# A minibinder against an N-acetyltransferase domain

The target was an N-acetyltransferase domain-containing protein from Eubacteriales, possibly just one domain of it. The site spanned strands and loops, with exposed hydrophobic side chains flanked by charged ones.

Target sequence: MRSLNPYVLDEENQRVYLTLEEASPEDTCEIEKEWQSYWGTGYLKDPRLLRYTAKTTENELVGLAAYEISKQYVAVYMPYIETARHSNPTIAGNPSGKRYHGIARMFLAFAVKLSAEAGLQGDVVFEAKTPELAAYYKNELGALALPSWDGPERFLISDDVARELLYEFI

Starting binder, 85 residues: DFPDRLFDALERNDREALRALGFRVDPDDDPRVAFRAISRAVRIIAALGGGGSDEATRAAIREFLRQFLPNTSNEDLDALIDRLL

No binding was measured: all structures were predicted, and all outcomes inferred from them. Below, residues numbered up to 68 are the binder's, and those from 72 onward are the target's.

## The third helix and its neighbors

The first mutant had asparagine in place of Arg40 and isoleucine in place of Leu48. Arg40, on the third helix, had formed salt bridges with the target's Asp123 and Asp159, while Leu48, in the following loop, had rested against Tyr73, Trp149 and Arg154. Predicted binding was reduced. The complex could not be modelled reliably, though the lost charge pairing was a plausible cause.

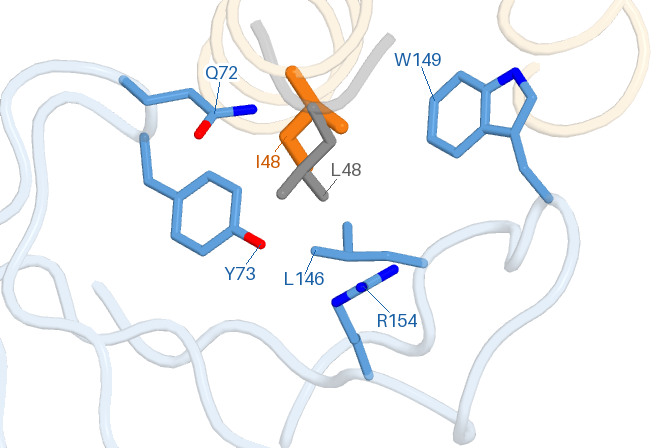
Isoleucine in place of Leu48 near Tyr73, Trp149 and Arg154, with the old side chain gray, the new one orange and target residues blue. The close-ups each come from a single predicted structure, whose polar contacts are dashed; the description keeps to bonds found in a majority of the models.

Again from the starting design, tyrosine in place of Arg40 was paired with alanine in place of Phe68, a fourth-helix residue that had grazed Leu144. Computed binding went down sharply, and the binder's placement was uncertain. Tyrosine could not supply the positive charge, but the truncated phenylalanine may also have mattered.

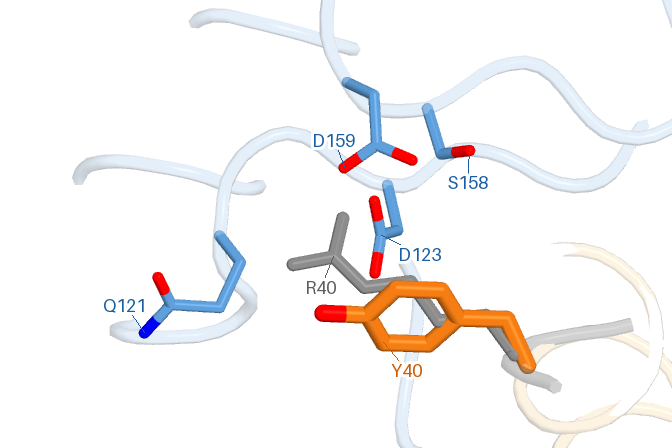
Tyrosine in place of Arg40, with target Gln121, Asp123 and Asp159.

Valine in place of Leu48 came with methionine in place of Phe64, whose ring had lain on Leu144 and Pro147. This mutant was predicted to bind much worse. No dependable binding geometry emerged to separate the effects of shortening one side chain and removing the other's ring.

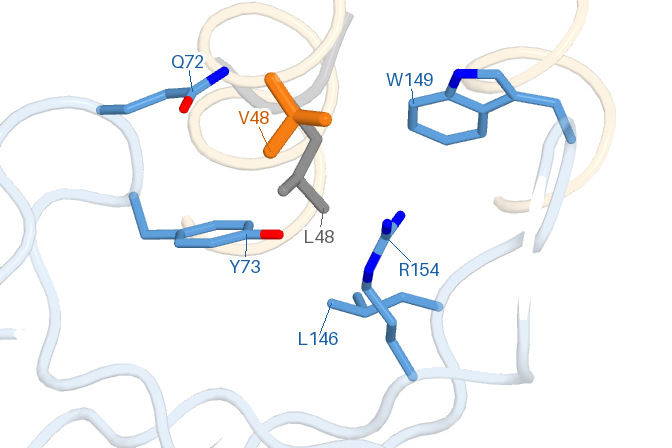
Valine in place of Leu48, with target Tyr73, Trp149 and Arg154.

Threonine was tested in place of Ala37, which had only brushed Leu144, Leu156, Ser158 and Asp159 from the third helix. Predicted binding improved, and this became the best design so far. Thr37 hydrogen-bonded to Asp159, suggesting that a small hydroxyl-bearing side chain suited this boundary between hydrophobic and polar surface.

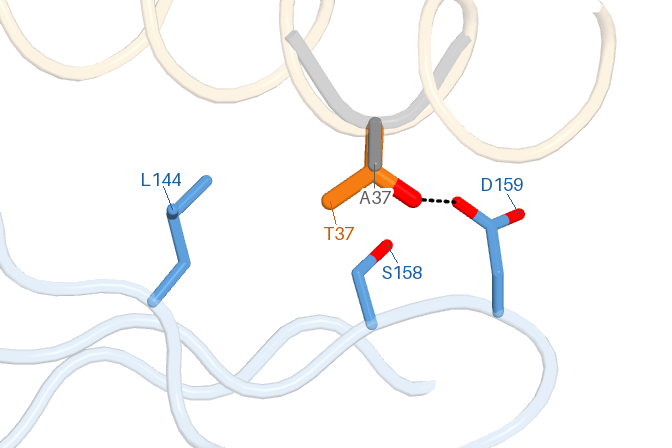
Threonine in place of Ala37, with target Leu144, Ser158 and Asp159.

## The hydrophobic patch and Trp149

The next mutant carried valine in place of Ile44 and asparagine in place of Ala60. Ile44 had packed from the third helix against Val125 and Leu156, and Ala60 from the fourth against Pro147 and Trp149. Predicted binding was essentially unchanged, and neither mutation was kept. Val44 traded Leu156 for Leu146, while Asn60 retained only Trp149.

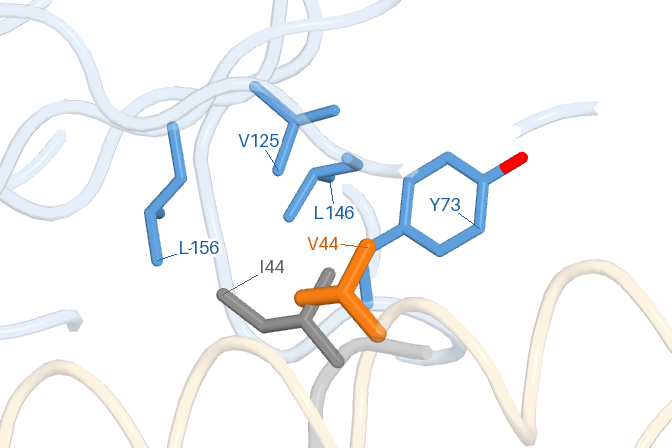
Valine in place of Ile44, with target Val125, Leu146 and Leu156.

Leucine in place of Ala41 accompanied tyrosine in place of Phe68. Both original residues had lightly touched Leu144, and Ala41 also Leu146 and Leu156. The predicted effect was strongly negative, with no trustworthy model of the complex. Leucine may have crowded the helix against the target, although the tyrosine hydroxyl could also have been responsible.

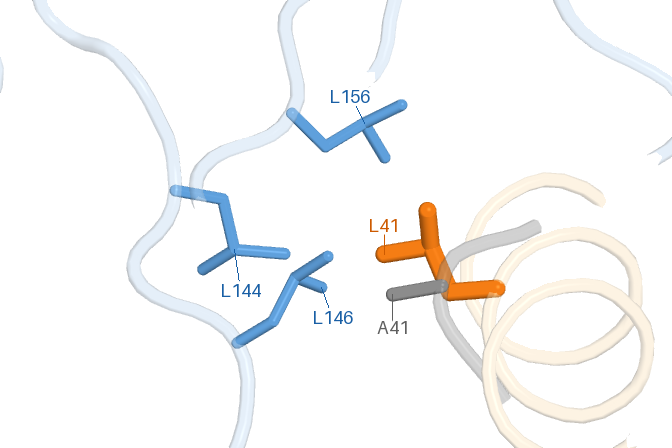
Leucine in place of Ala41, with target Leu144, Leu146 and Leu156.

Another mutant put leucine in place of both Ile44, on Val125 and Leu156, and Phe68, at the edge of Leu144. Computed binding went down. Leu44 kept those partners and added Tyr73, while Leu68 made no lasting contact. These small shifts did not clearly explain the loss.

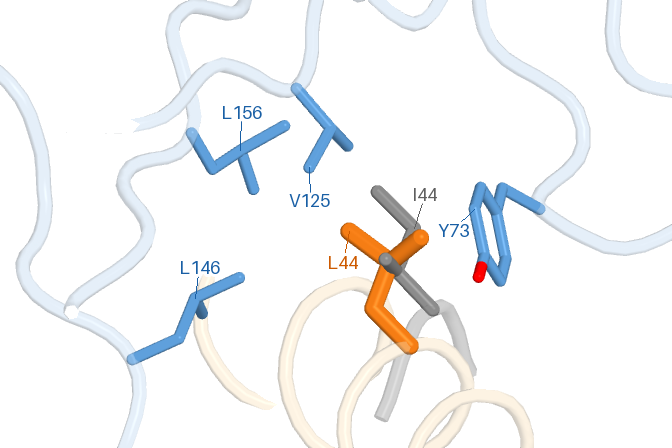
Leucine in place of Ile44, with target Tyr73, Val125 and Leu156.

Valine in place of Ile44 returned, now with arginine in place of Gly52, a loop residue lacking any stable target contact. The pair was predicted to bind better and was carried forward. Val44 packed on Val125, and Arg52 lay against Trp149. A long side chain covering that exposed ring may have helped, though neither mutation was tested alone.

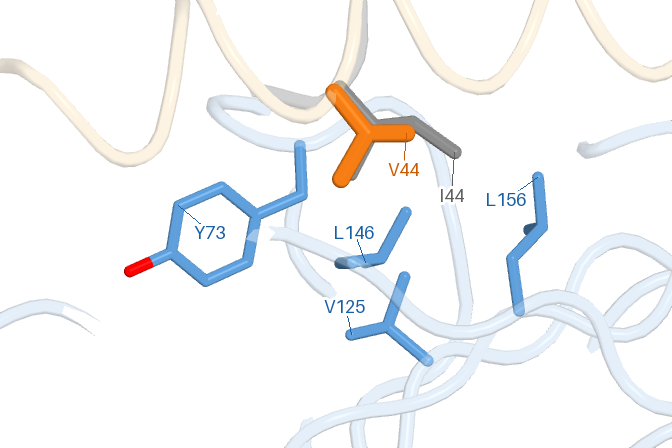
Valine in place of Ile44, with target Tyr73, Val125 and Leu156.

Tyrosine in place of Phe64 added a hydroxyl to the ring that sat on Leu144 and Pro147. This was computed to be highly unfavorable, and the binder could not be positioned with confidence. The nonpolar patch probably offered the hydroxyl neither room nor a partner.

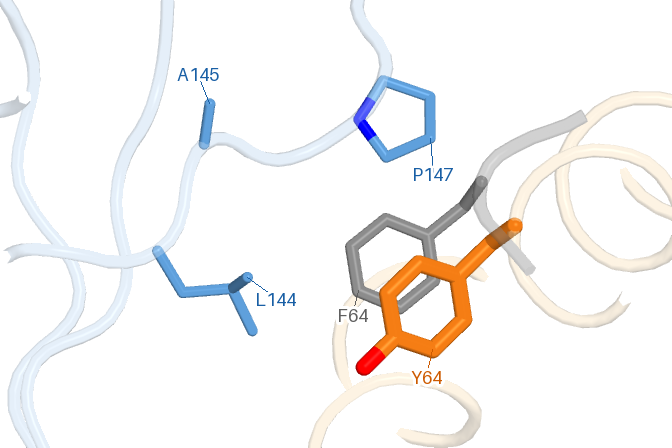
Tyrosine in place of Phe64, with target Leu144, Ala145 and Pro147.

## The charged margins and the helix between them

Serine in place of Val33 was combined with glutamate in place of Leu48. Val33, on the third helix, had pressed against Asp159, and Leu48 against Tyr73, Trp149 and Arg154. Computed binding went up, giving a new best design so far. Ser33 hydrogen-bonded to Asp159 and Asp160, and Glu48 formed a salt bridge with Arg154. Both gave charged target groups a polar partner, so either could have helped. Meanwhile, Thr37 lost its hydrogen bond and settled against Leu144.

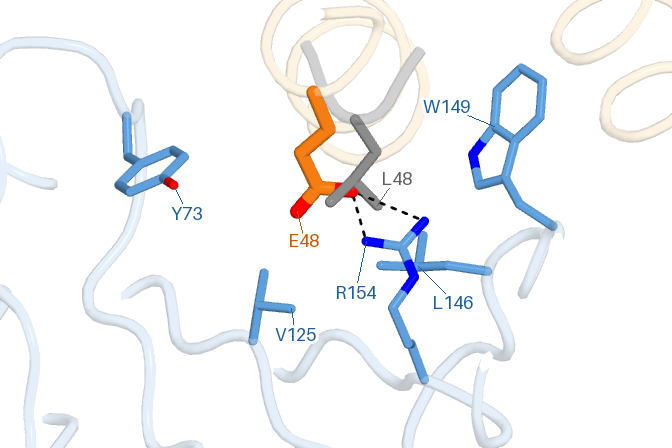
Glutamate in place of Leu48, with target Tyr73, Trp149 and Arg154.

Asparagine in place of Arg40 was then tried with tyrosine in place of Val44. Arg40 had by now been engaging Asp123 and the Val74 backbone, and Val44 had touched Val74 and Val125. Predicted binding was greatly reduced. Asn40 hydrogen-bonded to Ser158, while Tyr44 packed on Tyr73, Val125 and Leu146 and hydrogen-bonded to Arg154. These contacts apparently could not offset the lost salt bridge, the added bulk, or both.

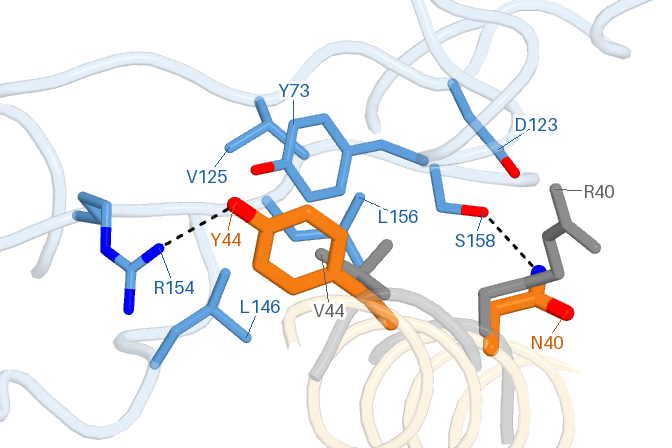
Tyrosine in place of Val44 and asparagine in place of Arg40, with target Tyr73, Asp123, Arg154 and Ser158.

Glutamine went in place of Arg52, which had lain on Trp149 and now also paired with Asp150. The predicted effect was neutral, so arginine stayed. Gln52 still covered Trp149, suggesting that the salt bridge contributed little.

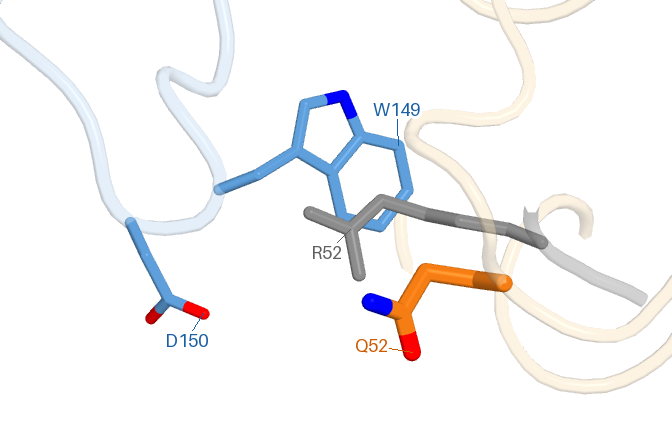
Glutamine in place of Arg52, with target Trp149 and Asp150.

Histidine in place of the same Arg52 came with methionine in place of Arg43, which had just reached Val74 from the third helix. Computed binding hardly moved, and neither was adopted. Met43 made no persistent contact, while His52 kept Trp149 without the salt bridge, again implying that the charge was dispensable.

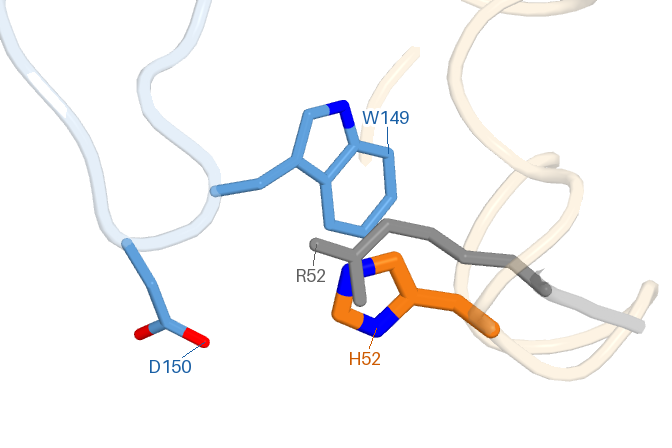
Histidine in place of Arg52, with target Trp149 and Asp150.

Tyrosine was put in place of Ser33, the hydrogen-bond partner of Asp159 and Asp160. The mutant was predicted to bind far worse. Tyr33 only skimmed the aspartates, although Thr37 regained its bond to Asp159. The large ring probably held its hydroxyl too far out to do serine's job.

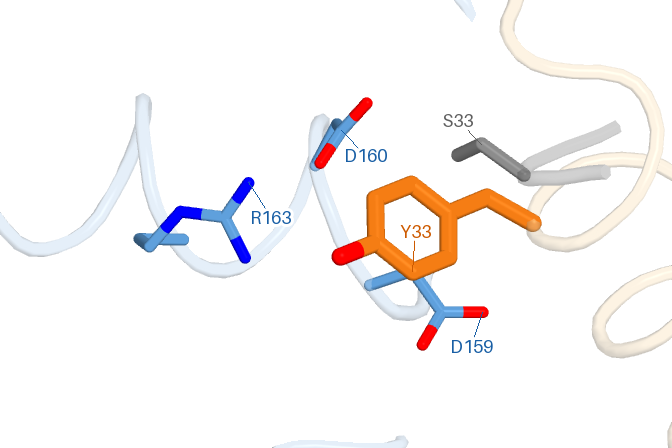
Tyrosine in place of Ser33, with target Asp159 and Asp160.

Lysine in place of Arg40, the partner of Asp123 and the Val74 backbone, was joined by glutamate in place of Ala56, which had grazed Trp149 from the fourth helix. The predicted effect was positive, and both mutations entered the best design so far. Lys40 preserved those interactions, added a hydrogen bond to the Tyr73 backbone and packed on Leu156. Glu56 had no consistent contact, so the slimmer cation seemed the likelier contributor, though it was not isolated.

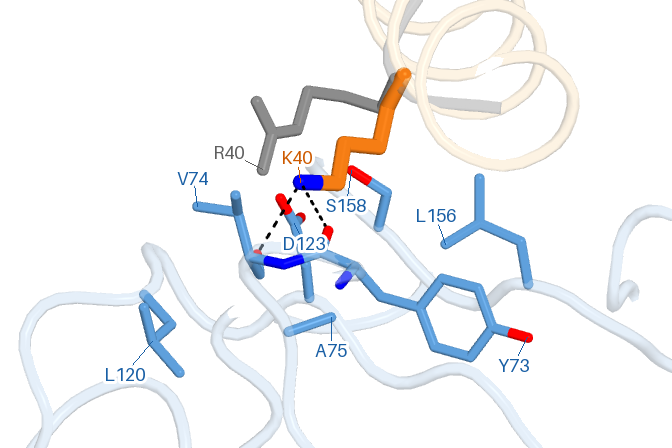
Lysine in place of Arg40, with target Tyr73, Val74, Asp123 and Leu156.

Leucine was tried in place of Thr37, which had nestled against Leu144 and Ser158. Computed binding went down steeply, and threonine was retained. Leu37 packed on Leu144 and Leu156, and Lys40 gained bonds to Ser158 and Asp159, but Ser33 lost its hydrogen bonds to Asp159 and the Asp160 backbone. The larger side chain may have nudged this end of the helix out of position.

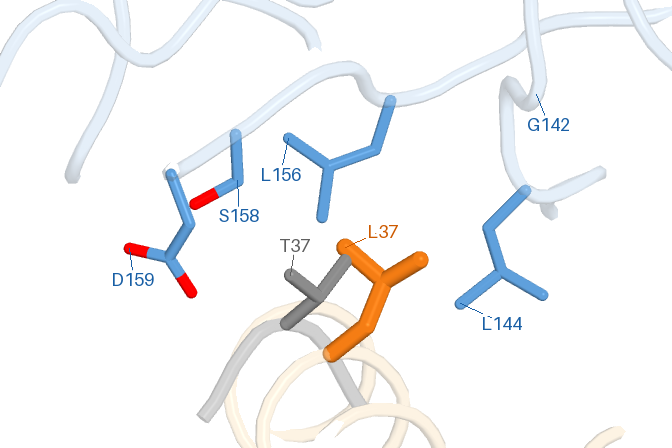
Leucine in place of Thr37, with target Leu144, Leu156 and Ser158.

## What the target wanted from a binder

The best design overall carried Ser33, Thr37, Lys40, Val44, Glu48, Arg52 and Glu56. It was predicted to bind far better than the start, with a confidently modelled interface.

Final sequence: DFPDRLFDALERNDREALRALGFRVDPDDDPRSAFRTISKAVRVIAAEGGGRSDEETRAAIREFLRQFLPNTSNEDLDALIDRLL

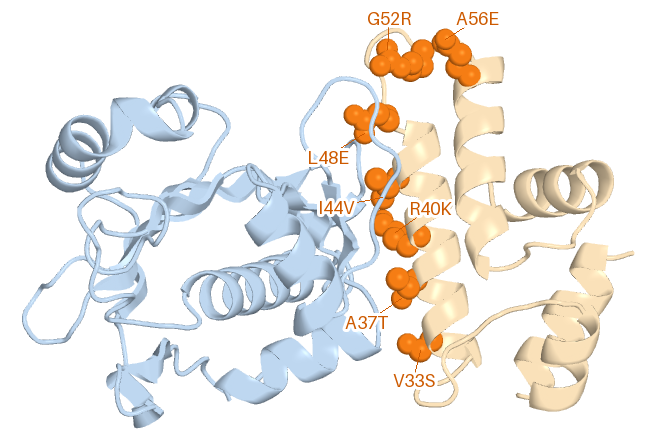
The final complex, with the target pale blue, the binder pale orange and side chains differing from the start as orange spheres.

The predictions favored small hydroxyl-bearing residues at binder positions 33 and 37, beside the target's Ser158, Asp159 and Asp160, with Arg36 also pairing with Asp159. They favored a positive charge at 40 for Asp123, a compact hydrophobic residue at 44 on Val125, and glutamate at 48 facing Arg154, although these preferences came from paired mutations. Arginine, glutamine or histidine at 52 could cover Trp149. Phe64 and Phe68 on Leu144, with Phe64 and Ile45 on Pro147, supplied nonpolar packing.

The clearest things to avoid, according to the predictions, were bulky residues at 33 or 37 and tyrosine at 64. Neutral residues at 40, leucine at 41, leucine or tyrosine at 44, isoleucine or valine at 48, methionine at 64 and replacements for Phe68 were also suspect, but each was seen only alongside another mutation.